# Side-chain changes in a nanobody directed at small t antigen

The target was small t antigen, an early protein of polyomaviruses. The modelled binding site combined helical residues, both hydrophobic and charged, with an adjoining glycine-containing loop.

Target sequence, which may represent a single domain: MDHTLTRDESKLLMELLNLPMEQYGNFPLMRKAFLQKCKILHPDKGGDQETAKMLISLYKRLEAEVQSLNTDDCFTTDQVCEISNMIFLKDWRTCRMGSVKCTCLFCLLKREHKQQLIGRPKVWGTCYCFNCYILWFGLEHTYDIFLSWKALIAITPFRNLNI

Starting nanobody (VHH) sequence: QVQLVESGGGLVQAGGSLRLSCAASGFISGIREMAWFRRAPGKEREFVAAIFLLSGTTFYTDSVKGRFTISRDHAKNTVSLQMNSLRPEDTAVYYCAASRDLFRIRIVEAYAYWGQGTRVTVSA

The two are predicted to dock like this:
């Protein structure tokens, strides 16, 4: 009935794939890891059958959920984040500095703004980064305004973020 | 390298309980799972239980399911085995083992690191 992975199941999947949790939702990377682990889990190589069933079950359940999301244009950003373990901000002070190593939604949107410099005005609606939000609406750079931005992004269709 | 030190073994009457502990030290980064094996007199080492250190996922041999519980303490880098409802056939030297490989958890040869063992004797 409910095929969405729990947080504990997502942790186990990434543990089995030997990938850091920050890469959850990087499906090309996760697929590559899955195929590699399936090769070494073969019984002829001494692979444990219970562990193999666990990995395959978790990965296939996630894969099926991703396919469902990709066929529905109505999925909001908070729905995708619940499924993919993406986060808006690990640490407000750290992530608002736009670290290139950070994969939270705040930093991803900031990098998307920078990458789309040519050809279009960078305004709210064509860019959803926090800086465009505060500039467009004349808002202060404060944590309360960040929470307002987060709430608005959460209900925005994920595909509109272009990340 | 990795050092594993077991404790908690001893003599107990059938139906009793013991708690074994395994403390890991040294270069422990990259250890993905820890396990307990046991060796009864005249027998080879056999798998008892394992735990994945990140998720806490556990595995047990059939003869101990429902009686033994493996657990981990991240703060102390220890793994414990709570053994309840002990029987004389549980008498063995219990070994702690550690591996960087999650996929061959029941296989002695998959474990690179071993403790010296702790003796458990269950009297009738």
């Amino acid at each position: 009935m409910d095929h969405t992975l729990t947080r504990d199941e997502s942790k186990l999947l990434m543990e089995l794939l030997n990938l850091p949790m920050e890469q959850y939702g990087n499906f090309p990377l996760m697929r590559k890891a899955f195929l590699q682990k399936c090769k070494i889990l073969h019984p002829d190589k001494g692979g444990d059958q219970e562990t193999a069933k666990m990995l395959i079950s978790l990965y296939k359940r996630l894969e099926a959920e991703v396919q469902s999301l990709n066929t529905d244009d109505c999925f909001t950003t908070d729905q995708v984040c619940e499924i993919s373990n993406m986060i808006f901000l690990k640490d407000w002070r750290t992530c608002r500095m736009g670290s290139v190593k950070c994969t939270c939604l705040f930093c991803l949107l900031k990098r998307e703004h920078k990458q789309q410099l040519i050809g279009r005005p960078k305004v709210w609606g064509t860019c959803y980064c926090f800086n465009c939000y505060i500039l467009w609406f004349g808002l202060e750079h404060t944590y309360d305004i960040f929470l307002s931005w987060k709430a608005l992004i959460a209900i925005t269709p994920f595909r509109n973020l272009n990340i | 390298q990795v050092q594993l030190v077991e404790s908690g073994g001893g003599l107990v009457q059938a139906g009793g309980s013991l708690r074994l502990s395994c403390a890991a030290s040294g270069f422990i980064s990259g250890i993905r799972e820890m396990a307990w094996f046991r060796r009864a007199p005249g027998k080879e080492r056999e798998f008892v239980a394992a735990i994945f250190l990140l998720s806490g996922t556990t595995f047990y041999t059939d003869s101990v399911k429902g009686r033994f519980t493996i657990s981990r303490d991240h703060a102390k880098n220890t793994v414990s085995l709570q053994m309840n409802s002990l029987r004389p056939e549980d008498t063995a030297v219990y070994y702690c083992a550690a591996s960087r490989d999650l996929f061959r958890i029941r296989i002695v040869e998959a474990y690179a690191y071993w403790g010296q063992g702790t003796r458990v004797t269950v009297s009738a």

All structures and binding outcomes described here were predicted by computation, and none was measured. Residues are numbered sequentially along each chain, without an antibody numbering scheme. Every change was made in the binder, and each mutant was compared with the parent sequence, meaning the best design at that point.

In the starting model, the binder's CDR2 lay against target residues L12, E15, L16, E50 and M54, and CDR1 reached target N18. CDR3 extended from target E15 and L16 across K37, I40 and L41 to G46, D48, E50 and T51.

## The acidic pair and the CDR2 face

With R106N in place in CDR3, the binder was predicted to bind far worse. Binder R106 had formed salt bridges with target D48 and E50, whereas the mutant could not be placed on the target with confidence. Asparagine is short and uncharged, so it probably could neither span the two carboxylates nor offset their charge.

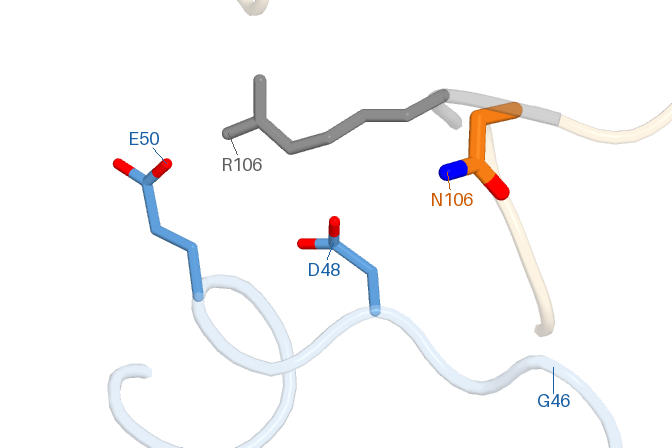
R106N beside target G46, D48 and E50, with the old side chain in gray, the new one in orange and target residues in blue. Here and below, any dashes link polar atoms that lie close in one sampled model; the text counts only contacts that most of the models share.

The paired changes S55R and F103H greatly hurt predicted binding. In CDR2, S55 had rested on target L12 and hydrogen-bonded to E15. In CDR3, F103 had sat among target L16, K37, I40, L41 and T51, with its backbone bonded to that of D48. No reliable complex emerged for the mutant. Arginine may have crowded a site suited to a small residue, or histidine may have been too polar for its surroundings.

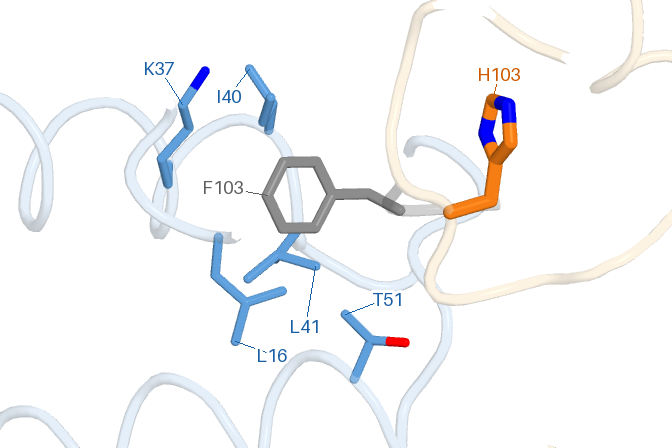
F103H, laid onto the parent's pose, with target L16, K37, I40, L41 and T51.

Following F52G and L102F, the modelled complex showed severely impaired binding. Binder F52 in CDR2 had covered target L12, E15 and L16, and binder L102 in CDR3 had shared the latter two. The mutant's position was uncertain. Glycine removed a broad hydrophobic surface while phenylalanine added bulk nearby, and either could have spoiled the fit against this helix.

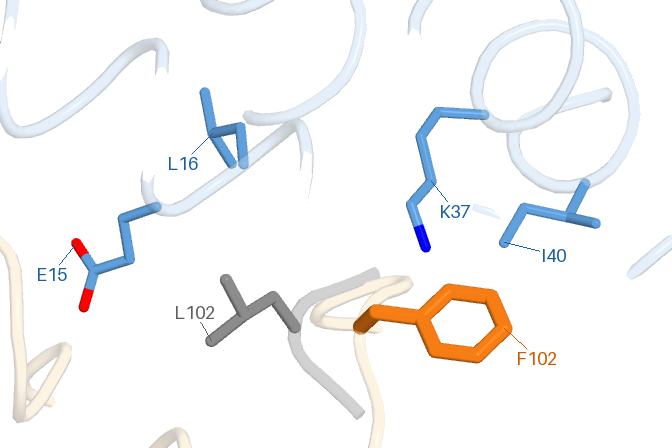
L102F, superposed on the parent's pose, with target E15, L16, K37 and I40.

With F52Y and R104Q in place, the binder was expected to bind worse. Binder F52 had lain on target L12, E15 and L16, and R104 in CDR3 against target G46, but the new contacts could not be assigned reliably. A hydroxyl may have been unwelcome beside the leucines, or the loss of positive charge may have mattered near target D48.

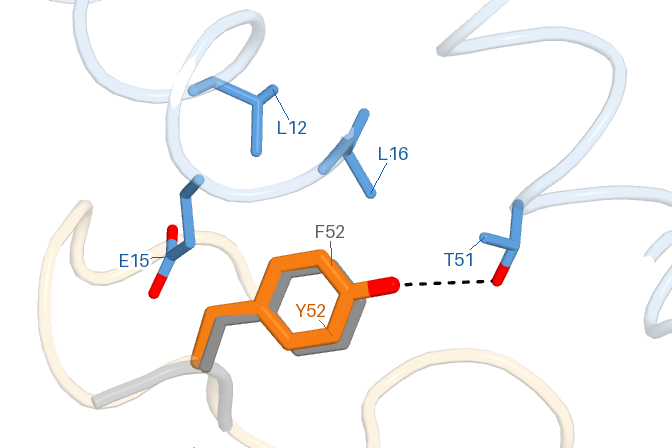
F52Y with target L12, E15, L16 and T51.

The L54F and R106H changes together hurt predicted binding. In CDR2, L54 had leaned on target E15 and hydrogen-bonded to it through the binder backbone. The mutant had no well-defined binding mode. Histidine, being shorter than arginine and mostly neutral, was unlikely to preserve the salt bridges to target D48 and E50, although its effect was not separated from that of L54F. The starting design remained the parent sequence.

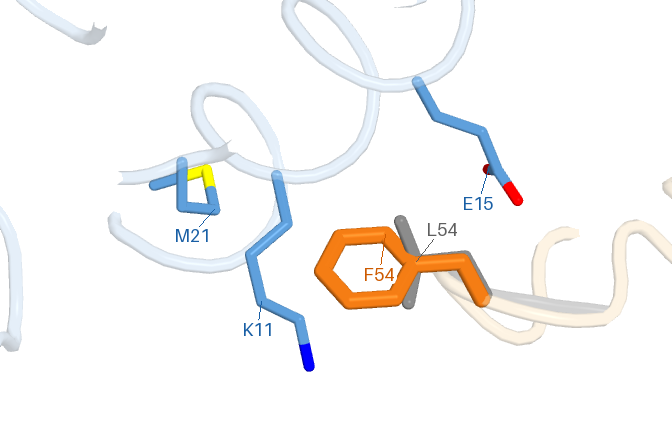
L54F with target K11, E15 and M21.

## The surface around target E15 and L16

Following F103Y, the complex showed improved binding in the prediction. The binder's ring still lay against target K37, I40 and L41, and the backbone bond to D48 persisted. Contact with target T51 was lost, but a hydrogen bond to the backbone of L16 appeared. Tyrosine probably suited this site because it added a polar anchor while preserving most of the aromatic packing. This mutant became the parent sequence.

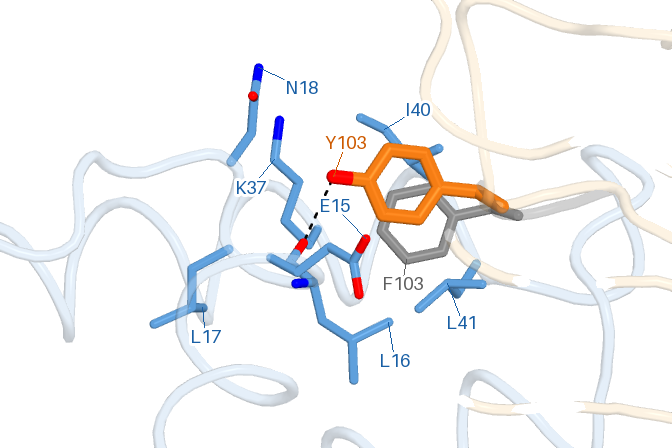
F103Y with target E15, L16, L17, N18, K37, I40 and L41.

Carrying R32Q and F52L, the binder was predicted to bind far worse. In the parent, R32 of CDR1 had hydrogen-bonded to the backbone of target E15 and touched N18. The mutant yielded no trustworthy arrangement. Glutamine may have fallen short of that backbone, and leucine, although hydrophobic, may have covered target L12, E15 and L16 less fully than the flat ring had.

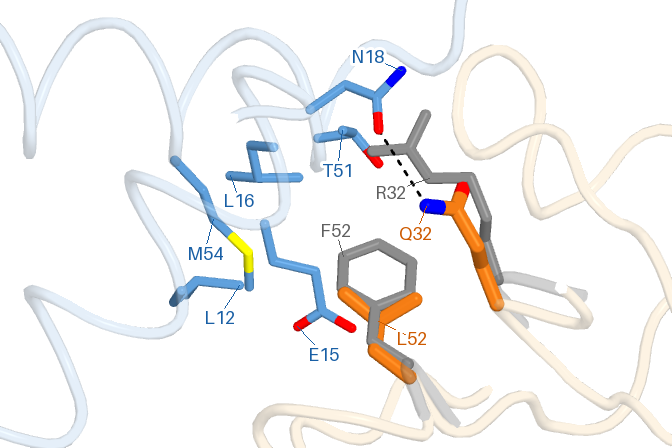
F52L and R32Q with target L12, E15, L16, N18, T51 and M54.

The CDR3 changes L102I and I107R helped predicted binding. Binder I102 met target E15 and L16, as leucine had, while R107 settled against target G46, which isoleucine had only grazed. The longer arginine may have reached the target loop more easily, and the different branching at position 102 may have refined the fit. Neither was tested alone, and both entered the parent sequence.

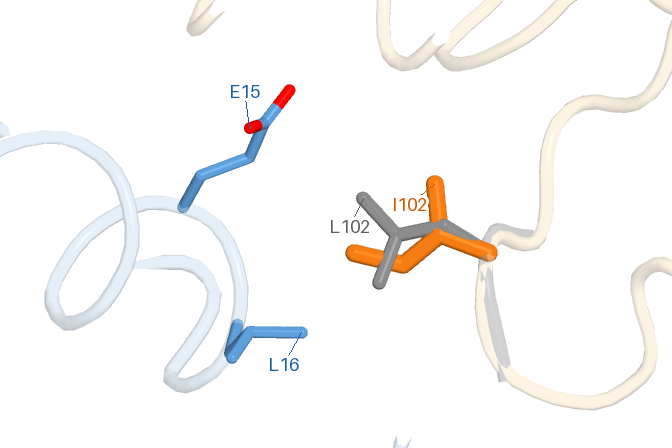
L102I with target E15 and L16.

Following L54V, modelled binding was essentially unchanged. Binder V54 kept both the packing against target E15 and the backbone hydrogen bond to it. That bond needs no particular side chain, and the extra length of leucine apparently contributed little. The parent sequence retained L54.

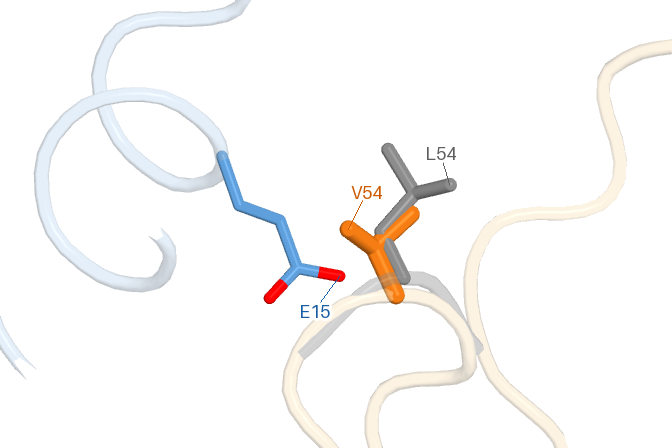
L54V with target E15.

With L54F and Y103F in place, the binder was expected to bind worse. Binder F54 kept its contacts with target E15 and extended to K11 and M21. Nearby, binder S55 gained contact with target K11, and binder T57 lost contact with target M54. F103 regained target T51 but could not hydrogen-bond to the L16 backbone. The wider CDR2 footprint seemed insufficient to make up for these losses.

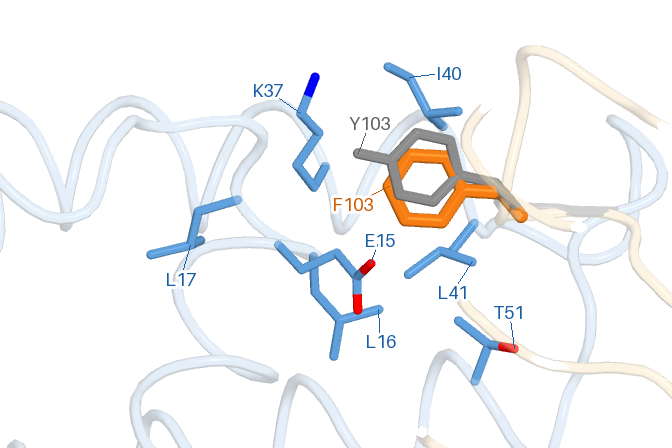
Y103F with target E15, L16, L17, K37, I40, L41 and T51.

## The centre of the CDR3 contact

The I102F and R106N changes greatly hurt predicted binding. Binder I102 had lain against target E15 and L16, and R106 had paired with target D48 and E50, but the mutant's contacts were unresolved. R106N alone had been very damaging in the starting design and could have accounted for this result, leaving the effect of phenylalanine unknown.

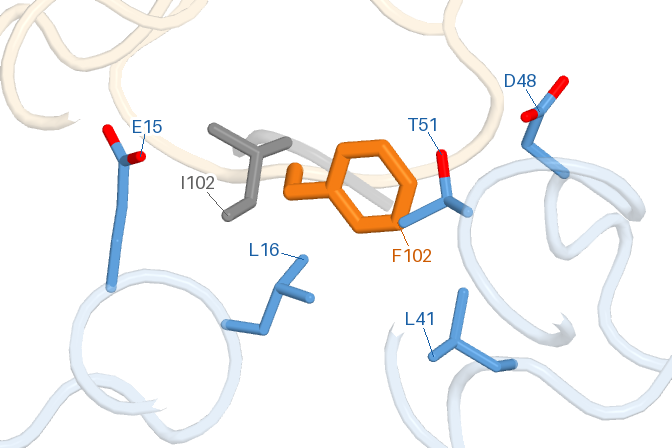
I102F, laid onto the parent's pose, with target E15, L16, L41, D48 and T51.

Following Y103F and R106H, the computed complex showed severely impaired binding. The changes removed the hydroxyl directed at the target L16 backbone and the guanidinium group that bridged D48 and E50, and no dependable placement was found. Weakening two polar anchors in one loop plausibly left CDR3 poorly secured.

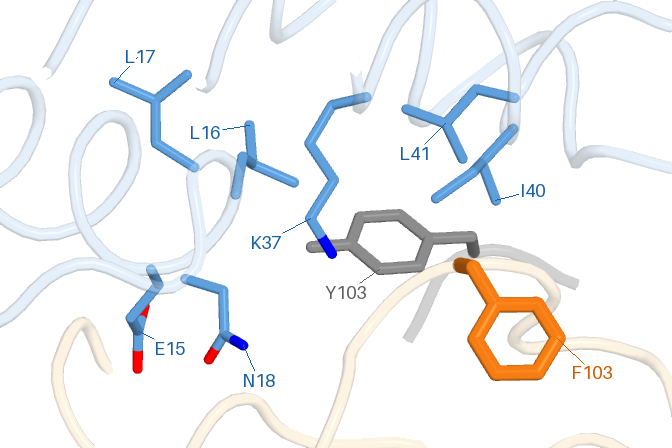
Y103F with target E15, L16, L17, N18, K37, I40 and L41.

With Y103V in place, the binder was predicted to bind far worse. Valine retained the backbone bond to target D48 and still touched I40 and L41, but it lost K37 and both the packing and the hydrogen bond at L16. The small branched side chain appeared unable to span the site, suggesting that hydrophobic character alone was insufficient.

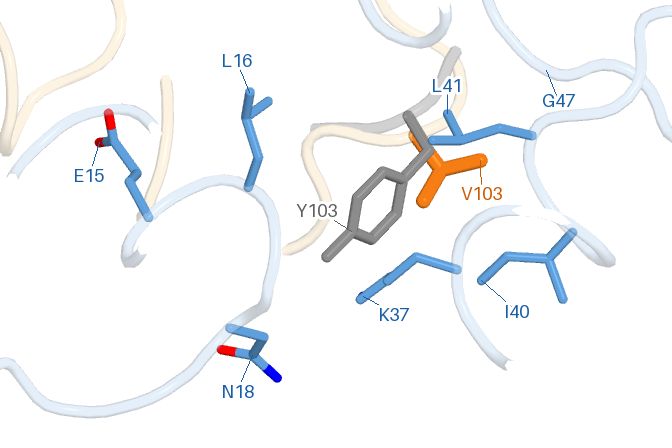
Y103V with target E15, L16, N18, K37, I40, L41 and G47.

## Contacts across the three binder loops

The R32E and R104N changes sharply reduced predicted binding. Binder R32 had engaged target E15 and N18, and R104 had rested on target G46, whereas the mutant's orientation was uncertain. Glutamate could not donate the hydrogen bond to the E15 backbone and may have been repelled by that residue's carboxylate. Asparagine removed further positive charge and reach, so either change could have contributed.

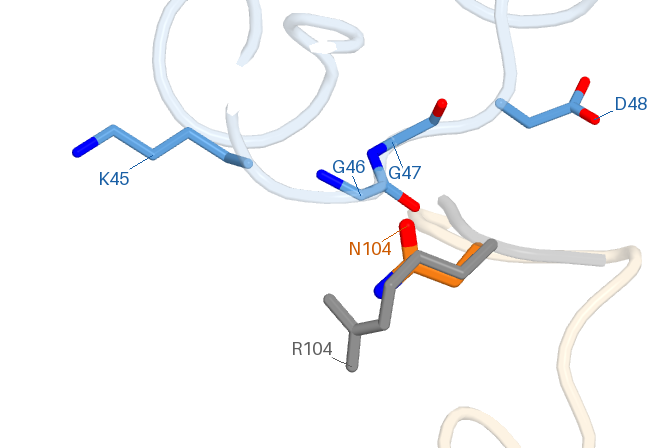
R104N with target K45, G46, G47 and D48.

Following F52K and R106K, the modelled complex showed much weaker binding. No convincing interface was obtained. Lysine at binder position 52 would have put a charge where the ring had covered target L12 and L16. At position 106 it preserved the charge, but lacked the broad guanidinium group suited to engaging target D48 and E50 together. Whether R106K alone would be tolerated was not established.

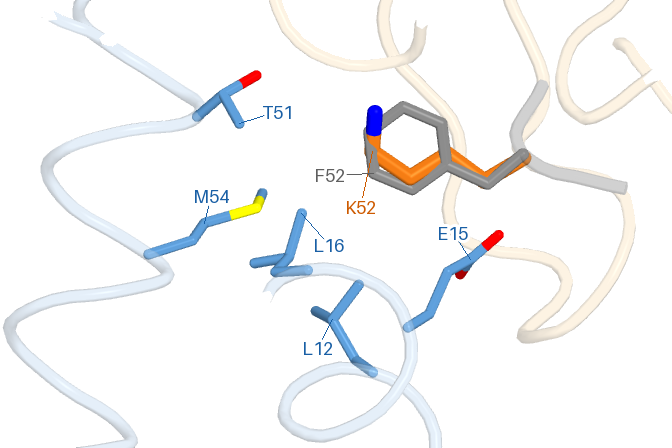
F52K with target L12, E15, L16, T51 and M54.

With Y103F as its only change, the binder was expected to bind far worse. Phenylalanine kept the contacts with target L16, K37, I40, L41 and D48 and added T51, but lost the hydrogen bond to the L16 backbone. This comparison isolated the hydroxyl and supported a substantial role for that bond. The same reversion had cost less alongside L54F, hinting that the added CDR2 contacts had partly compensated.

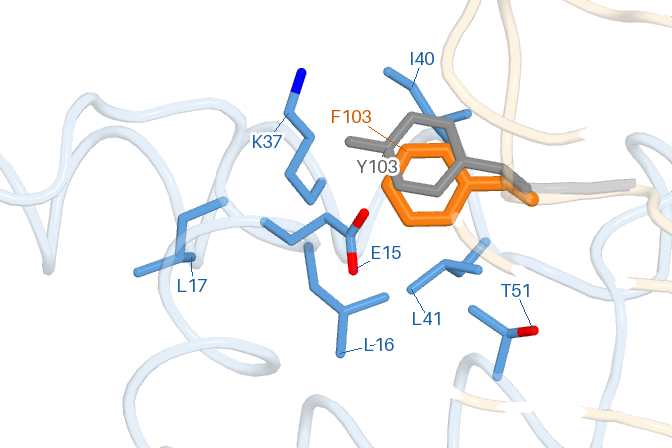
Y103F among target E15, L16, L17, K37, I40, L41 and T51.

The E33V and L54V changes helped predicted binding, and both were kept. Binder position 33, in CDR1, made no consistent target contact before or after, and V54 preserved the interactions with target E15. Elsewhere, binder R104 gained a hydrogen bond to the backbone of target I40. Because L54V alone had been neutral in the same parent, the gain pointed to E33V, by itself or in combination. Direct contacts did not explain it, although removing the charge may have altered how CDR3 was held.

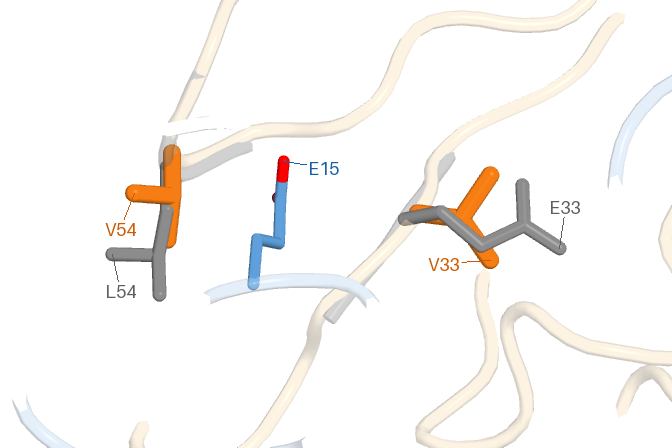
L54V and E33V with target E15.

## The interface as a whole

The best design carried E33V, L54V, L102I, F103Y and I107R. Its interface was modelled with confidence, and it was predicted to bind far better than the starting nanobody.

Best sequence: QVQLVESGGGLVQAGGSLRLSCAASGFISGIRVMAWFRRAPGKEREFVAAIFLVSGTTFYTDSVKGRFTISRDHAKNTVSLQMNSLRPEDTAVYYCAASRDIYRIRRVEAYAYWGQGTRVTVSA

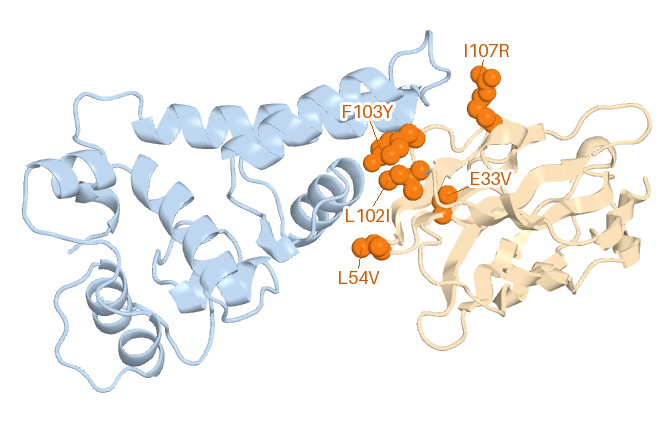
The whole final complex, with the target in pale blue, the binder in pale orange and side chains that differ from the start as orange spheres.

The predictions favored a binder anchored by two CDR3 residues. Position 103 was best served by tyrosine, whose ring lay among target L16, K37, I40 and L41 while its hydroxyl reached the L16 backbone. Position 106 was best served by arginine, bridging target D48 and E50. The models also favored keeping binder F52 over target L12 and L16, binder R32 at the target E15 backbone and binder R104 beside target G46, although those positions were changed only in pairs.

Around these anchors, binder position 54 accepted leucine or valine, I102 and R107 were favored together, and valine was preferred to glutamate at position 33 in the presence of V54. The predictions argued most directly against removing the hydroxyl or ring at 103 and against a short, neutral residue at 106. Less directly, they disfavored replacing F52, giving up the arginines at 32 and 104, or adding bulk at 55 and 102.